The target is a bacterial nitrogenase sequence, possibly just one domain of the enzyme: MCFFVAVFAANNIARGVLKYAHSGGVRLGGLICNSRKVDREVELIETLAKRLNTQMIHFVPRDNIVQHAELRRMTVNEYAPDSNQAKEYATLAEKIINNKNLAIPTPLEMDELEALLVEFGILDDDTKHADIIGKKAEEVPAT

The starting design is a 64-residue minibinder: LRLLKRISASLSREDKKRGIVEALERAAADDDDDDDDDDDGNPLIVIAQDDDGNIDIYPVRRRR

The two are predicted to dock like this:
């Protein structure tokens, strides 16, 4: 599975936050990118975050030390407190606790999600977007 | 509709930090001893917060 499913799932979570933002004060705090070693993964998640009226909080690199800690039933912070991975998680936790950038999200419609995935080469667009509009209409022409 | 981890607003700052780190590590950990060898768990984590200061962590994962 790739970012395809995760983008849709994140959008659904944003819809849930929007549903309770009115009555329960729930706000979207941001997205965190776990590295999957995919080209442009950070750019994709930053763009999605902007569309959702939120932010990308942090990029978490992939490190096998996580598996080593899990085998010992320890957190990375307990197992290897001086590791780069432990520092990443500690930094991210501080960002989350201190985060003041809480927003009511703007979930995307299905066609907007698909267009985003096409833009990043994850979904193939076989419809009219590329040829019918021509070169000059690469921006949103009009809503 | 997604996995939810809640970090209580009543926790001390240190306990909140510890709980958040544990949740983030679990979201990043690949515990798929299942036959699915091409997925690395959760490429995204979503953070939300309510009026009381409770922090909700959604590791974005397929339901099955």
């Amino acid at each position: 599975m790739c970012f395809f499913v995760a983008v849709f799932a994140a959008n659904n979570i944003a819809r849930g936050v929007l549903k309770y933002a009115h009555s329960g004060g729930v706000r979207l705090g941001g997205l965190i990118c776990n590295s999957r070693k995919v080209d442009r993964e950070v750019e994709l998640i930053e763009t999605l975050a902007k569309r959702l009226n939120t932010q990308m909080i942090h990029f978490v690199p992939r490190d096998n030390i996580v598996q080593h800690a899990e085998l010992r039933r320890m957190t990375v912070n307990e197992y290897a407190p001086d590791s780069n991975q432990a520092k990443e998680y500690a930094t991210l936790a501080e960002k989350i606790i201190n985060n003041k950038n809480l927003a009511i999200p703007t979930p995307l419609e299905m066609d907007e999600l698909e267009a985003l995935l096409v833009e990043f080469g994850i979904l193939d667009d076989d419809t009219k977007h590329a040829d019918i509009i021509g070169k000059k209409a690469e921006e949103v022409p009009a809503t | 509709l997604r996995l939810l981890k809640r970090i209580s607003a009543s926790l001390s700052r240190e306990d909140k930090k510890r709980g958040i780190v544990e949740a983030l590590e679990r979201a990043a950990a690949d515990d798929d001893d299942d036959d699915d060898d091409d997925d690395d768990g959760n490429p995204l984590i979503v953070i939300a917060q309510d009026d009381d200061g409770n922090i909700d962590i959604y590791p974005v994962r397929r339901r099955r």

Every structure and binding effect described here comes from a model, and none is an experimental measurement.

The binder meets the target with a helix and a strand. Along the helix, its I20, V21 and L24 lie against a nonpolar patch formed by the target's Y89, L92, A93, I96 and I97, while its R13 and K17 form salt bridges with target E94. The binder's strand, from L44 to D50, pairs through backbone hydrogen bonds with the target's strand around R27 to I32. Just before it, an acidic binder loop sits near target R36 and R62. Each round alters the best design so far, called the incumbent, and is compared with it.

Q: After E22->N and D40->P, how well does this binder bind?

A: About as well as before, the model predicts, so the starting design remains the incumbent. In the binder's helix, N22 only grazes target T75, where glutamate rested against it. In the loop, P40 gives up salt bridges to target R36 and R62 but makes a backbone hydrogen bond to R36. Those salt bridges appear dispensable.

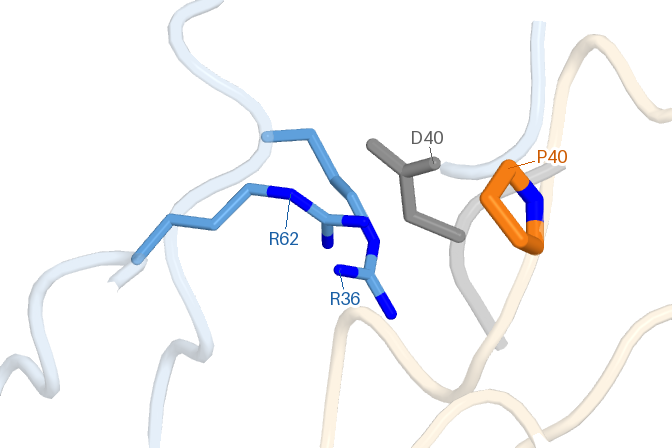
D40->P beside target R36 and R62, with the old side chain gray, the new one orange and target residues blue. In every panel, a dashed line is a polar contact in that particular model; the text goes by what most predictions agree on, which may be fewer bonds.

Q: Could V21->I and Q49->R weaken the interaction with the target?

A: Unlikely; predicted binding stays similar, and neither change is kept. The larger I21 on the binder's helix reaches target A90 and A93 as well as Y89. On its strand, R49 retains the pairing with target R27 and adds hydrogen bonds to the backbone of target I96 and I97. Extra contacts need not bring an advantage.

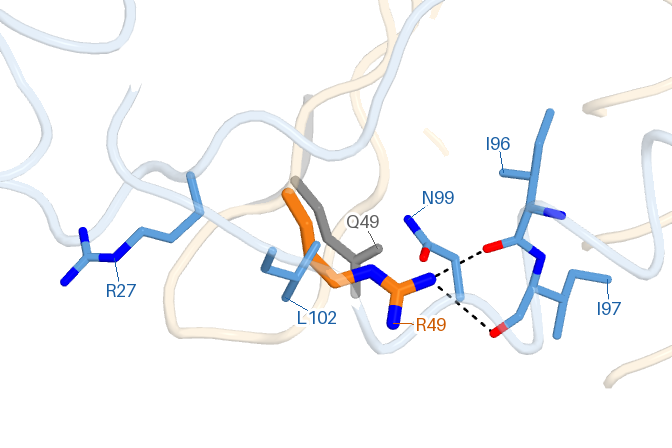
Q49->R with target R27, I96, I97, N99 and L102.

Q: If the incumbent acquires D51->E and Y58->E, which way does binding move?

A: Probably nowhere; the prediction is flat and the incumbent stays. Binder loop residue 51 goes from resting on target G25 to sharing a backbone hydrogen bond with it. E58, on the binder's next strand, touches target I13 as tyrosine did, suggesting that this contact needs no aromatic ring.

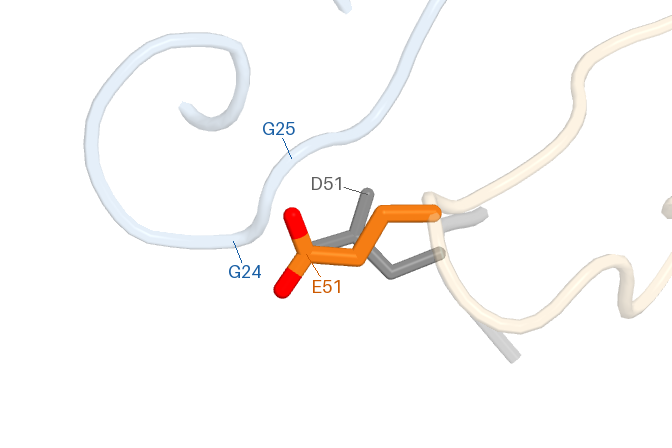
D51->E near target G24 and G25.

Q: With D40->N and I55->T, how well does the binder bind?

A: It is expected to bind much as before, and both changes are dropped. The neutral N40 loses the binder loop's salt bridges to target R36 and R62, with nothing steady in their place. The smaller, polar strand residue T55 hardly reaches target I96. Neither original contact seems essential.

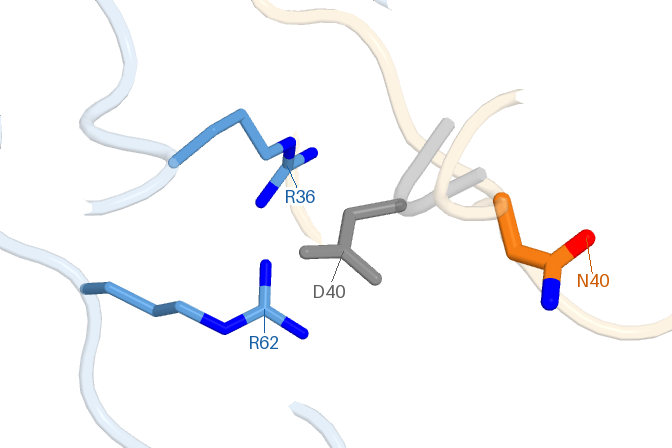
D40->N with target R36 and R62.

Q: Could L1->Q and E25->Q weaken the interaction?

A: Unlikely; they are predicted to strengthen it, and this design becomes the incumbent. At the binder's tip, L1 only brushed target N12, whereas Q1 lies against target A9 and I13. In the helix, Q25 still touches target T75 and Y89, gains a hydrogen bond to E70, and bonds to the backbone of M74 and V76 instead of V76 and N77.

Glutamine sheds the negative charge and can donate hydrogen bonds, which plausibly suits a spot beside the target's acidic E70. Binder R18 also gains a salt bridge with target E78. Because the changes arrive together, neither can take sole credit.

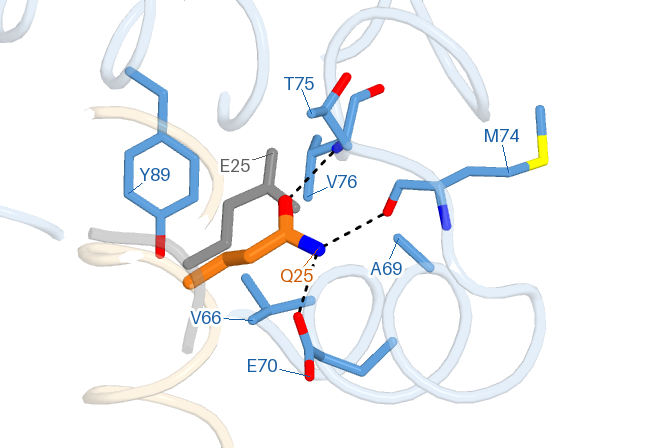
E25->Q among target V66, E70, M74, T75, V76 and Y89.

Q: Suppose the incumbent takes L24->W and I45->L. Which way does binding move?

A: It stays flat in the model, so the pair is set aside. Binder helix residue 24 expands from touching target L92 to reaching target I32, N34, V60 and Y89 too. The binder's L45 keeps its backbone pairing with target I32 but loses the side-chain packing, and the salt bridge from binder R18 to target E78 disappears. Gains and losses may cancel.

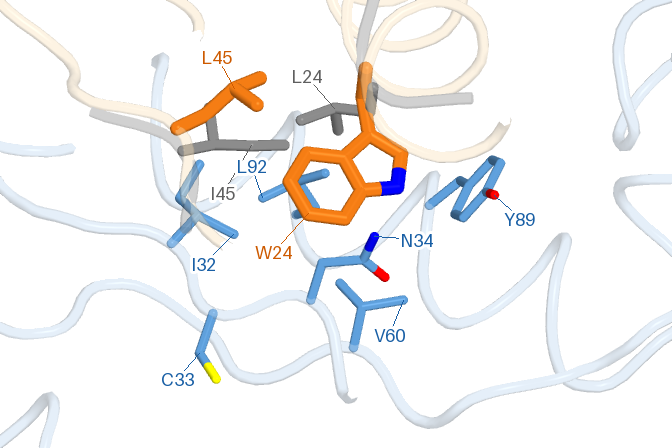
L24->W and I45->L with target I32, N34, V60, Y89 and L92.

Q: After D51->H and I55->L, how well does the binder bind?

A: Predicted binding is about the same, and the incumbent stands. The binder's H51 keeps the backbone hydrogen bond to target G25, which requires no particular side chain, though the packing there is lost. Its L55 covers target I96 as isoleucine did, as befits a swap between similar hydrocarbons.

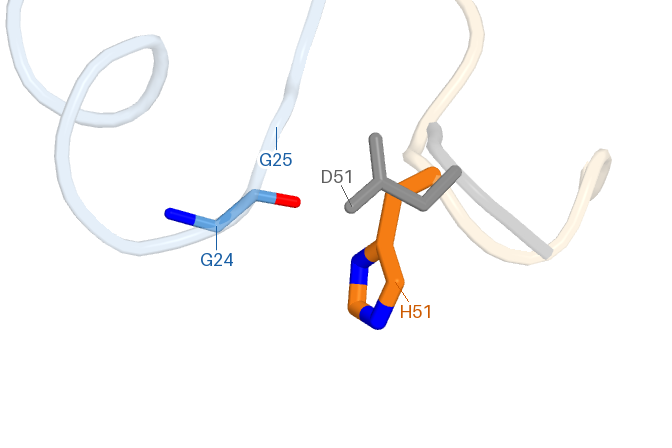
D51->H beside target G24 and G25.

Q: Could D31->N and Y58->E weaken the interaction?

A: Probably not; computed binding stays similar, and neither is adopted. Binder D31, at the end of the helix, only skims target R36, and N31 finds no lasting partner, so there is little to lose. Binder E58 again maintains the contact with target I13.

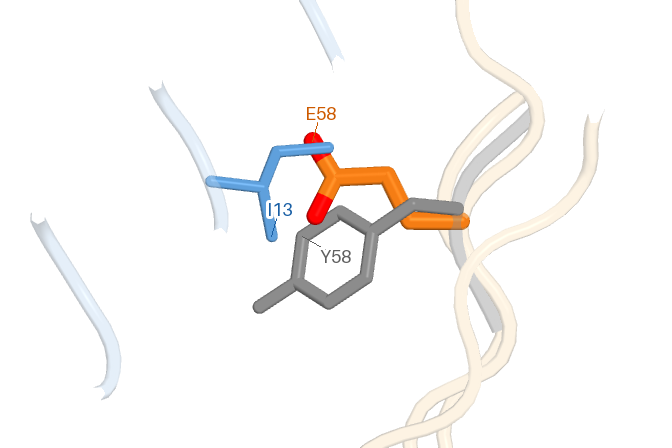
Y58->E against target I13.

Q: If the incumbent acquires Q49->Y and V60->A, which way does binding move?

A: Upward, the model predicts, and both changes pass into the new incumbent. On the binder's strand, Y49 preserves the pairing with target R27 and the contact with L102. It adds packing against target G29 and N99, plus hydrogen bonds to N99 and the backbone of I96. A broad ring with a polar tip seems well suited to this mixed surface.

The binder's smaller loop residue A60 still touches target A6 and A9 and now meets A10, perhaps by allowing a closer approach. The two contributions cannot be separated.

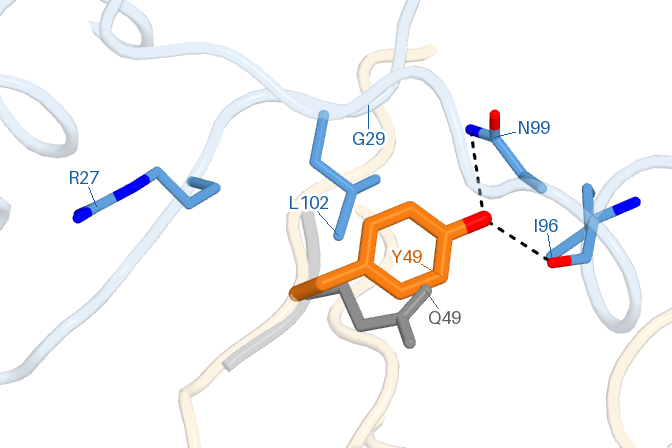
Q49->Y among target R27, G29, I96, N99 and L102.

Q: With D36->E and N42->I, how well does the binder bind?

A: About as well as before by prediction, so the incumbent is unchanged. Binder loop residue 36 has no steady target partner as either acid. Binder residue 42 bonds to target N34 through its backbone, which isoleucine does just as asparagine did.

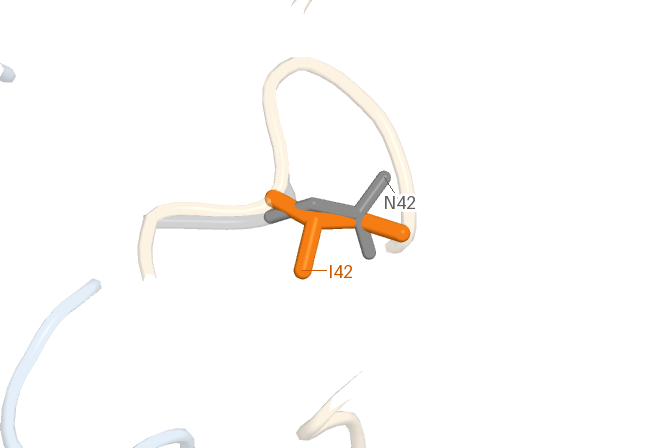
N42->I, with no target residue close enough to be drawn.

Q: Could K17->L and D35->A weaken the interaction?

A: Unlikely; modelled binding holds steady, and neither is carried forward. On the binder's helix, L17 replaces lysine's salt bridge to target E94 with packing and still touches target A93 and I97. Nearby, binder R13 loses its contacts with target I97 and N98. Nonpolar contact may make up for these losses. Binder loop residue 35 has no stable contact before or after.

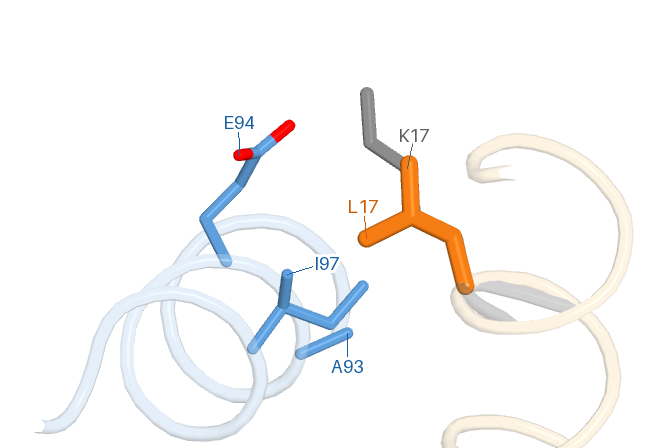
K17->L with target A93, E94 and I97.

Q: Suppose the incumbent takes A29->L and D40->G. Which way does binding move?

A: Probably nowhere, according to the model, and the incumbent remains. The longer L29 on the binder's helix adds target V66 to its contacts with Q67 and E70, but binder Q25 stops packing against E70, a possible trade-off. In the binder's loop, D40 by now barely reaches the target, and G40 makes a backbone hydrogen bond to target R36.

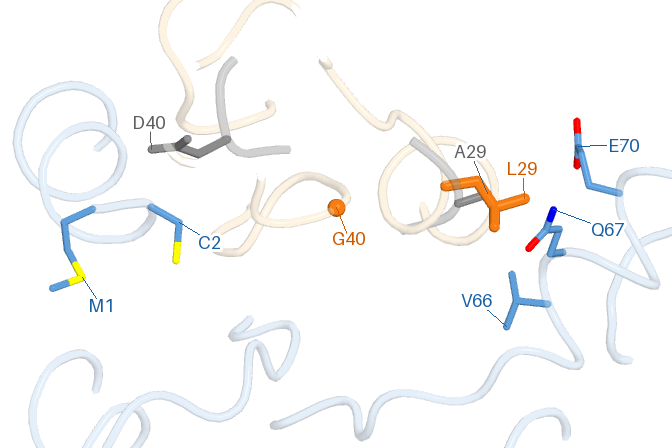
A29->L and D40->G with target M1, C2, V66, Q67 and E70.

Q: After K17->L and V21->I, how well does the binder bind?

A: Its expected binding is little changed, so both are discarded. As before, binder L17 trades the salt bridge with target E94 for packing, and binder R13 lets go of target I97 and N98. Binder I21 adds target A93 to its contacts with T75 and Y89. This helix face accepts more hydrocarbon without evident benefit.

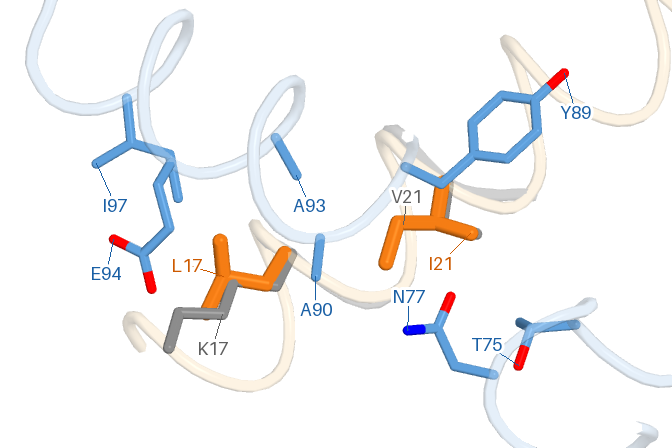
V21->I and K17->L with target T75, Y89, A93, E94 and I97.

Q: Could K17->P and I47->K weaken the interaction?

A: Yes, they are predicted to weaken it greatly, and the incumbent stays. The model cannot place this binder reliably, so any explanation rests on the old contacts. Binder I47 pairs with target G29 and G30 and nestles against target I32, I57 and I96, where lysine would probably bury a charge. Proline at binder position 17 lacks a backbone NH and could distort the helix facing target A93, E94 and I97. Either change, or both, may be responsible.

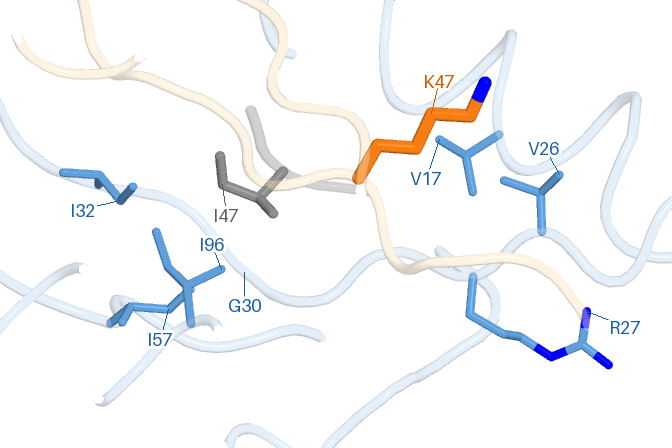
I47->K with target V17, V26, G30, I32, I57 and I96.

Q: If the incumbent acquires R13->K and L24->I, which way does binding move?

A: The prediction stays level, and neither change is retained. The binder's K13 preserves the salt bridge with target E94 but lacks arginine's contacts with target I97 and N98. Its I24 touches target I32, Y89 and L92 just as leucine does, so this nonpolar site seems to accept either shape.

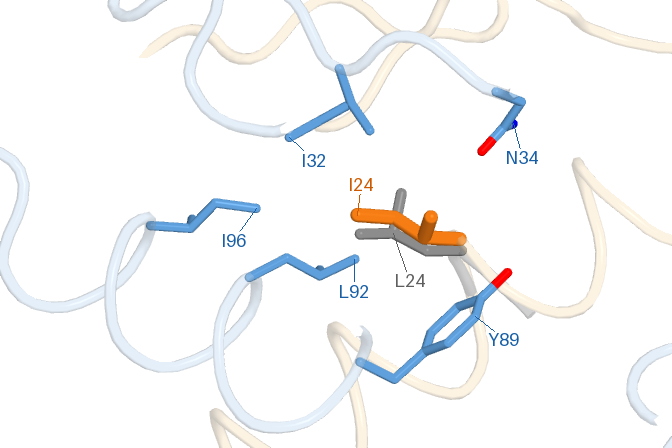
L24->I among target I32, N34, Y89, L92 and I96.

Q: With L24->R and Y58->L, how well does the binder bind?

A: Far less well, the model predicts, so the incumbent is kept. Binder R24 makes no steady contact where leucine met target I32, Y89 and L92. The binder shifts: its L3 and R6 move onto target Y89, and its R13 loses target E94, I97 and N98. Binder L58 still touches target I13.

Since position 58 tolerated even glutamate, and position 24 accepted tryptophan and isoleucine, the likelier cause is arginine's charge facing a nonpolar patch, although it is not tested alone.

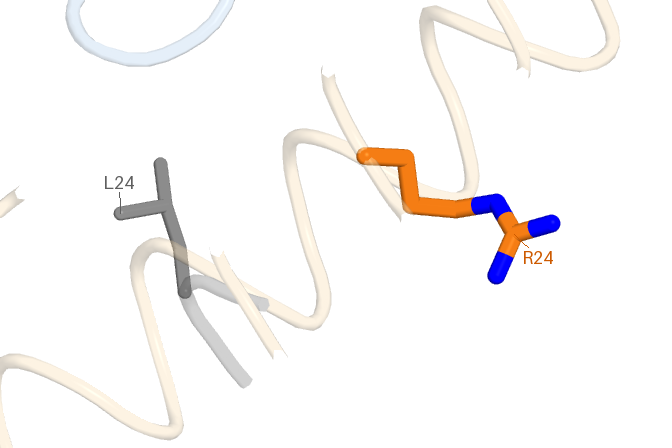
L24->R, with the old binder laid onto the new pose and no target residue close enough to be drawn.

The best design overall comes from round 9 and carries L1->Q, E25->Q, Q49->Y and V60->A. It has a confidently modelled interface and is predicted to bind far better than the start.

Its sequence is: QRLLKRISASLSREDKKRGIVEALQRAAADDDDDDDDDDDGNPLIVIAYDDDGNIDIYPARRRR

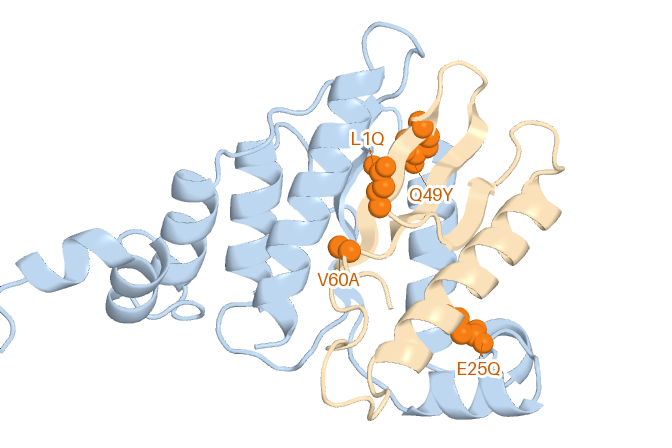
The final complex, with the target pale blue, the binder pale orange and side chains that differ from the start as orange spheres.

For this target, the predictions favor a binder strand paired with the target's R27 to I32, carrying nonpolar L44, V46 and I47, beside an intact helix that presents nonpolar residues at 20, 21 and 24 to the target surface from Y89 to I97. Around that core, they favor glutamine at binder position 25, near target E70, and tyrosine at 49, near target N99. These succeed alongside glutamine at 1 and alanine at 60, respectively.

Positive binder residues at 13 and 17 complement target E94, though leucine also serves at 17. Binder positions 40, 51, 55 and 58 tolerate varied side chains, and extra bulk at 21, 24 or 29 brings no clear predicted gain in the pairs tried. The changes to avoid, each inferred from a paired change, are a positive charge at binder position 24 or 47 and a proline within the contacting helix.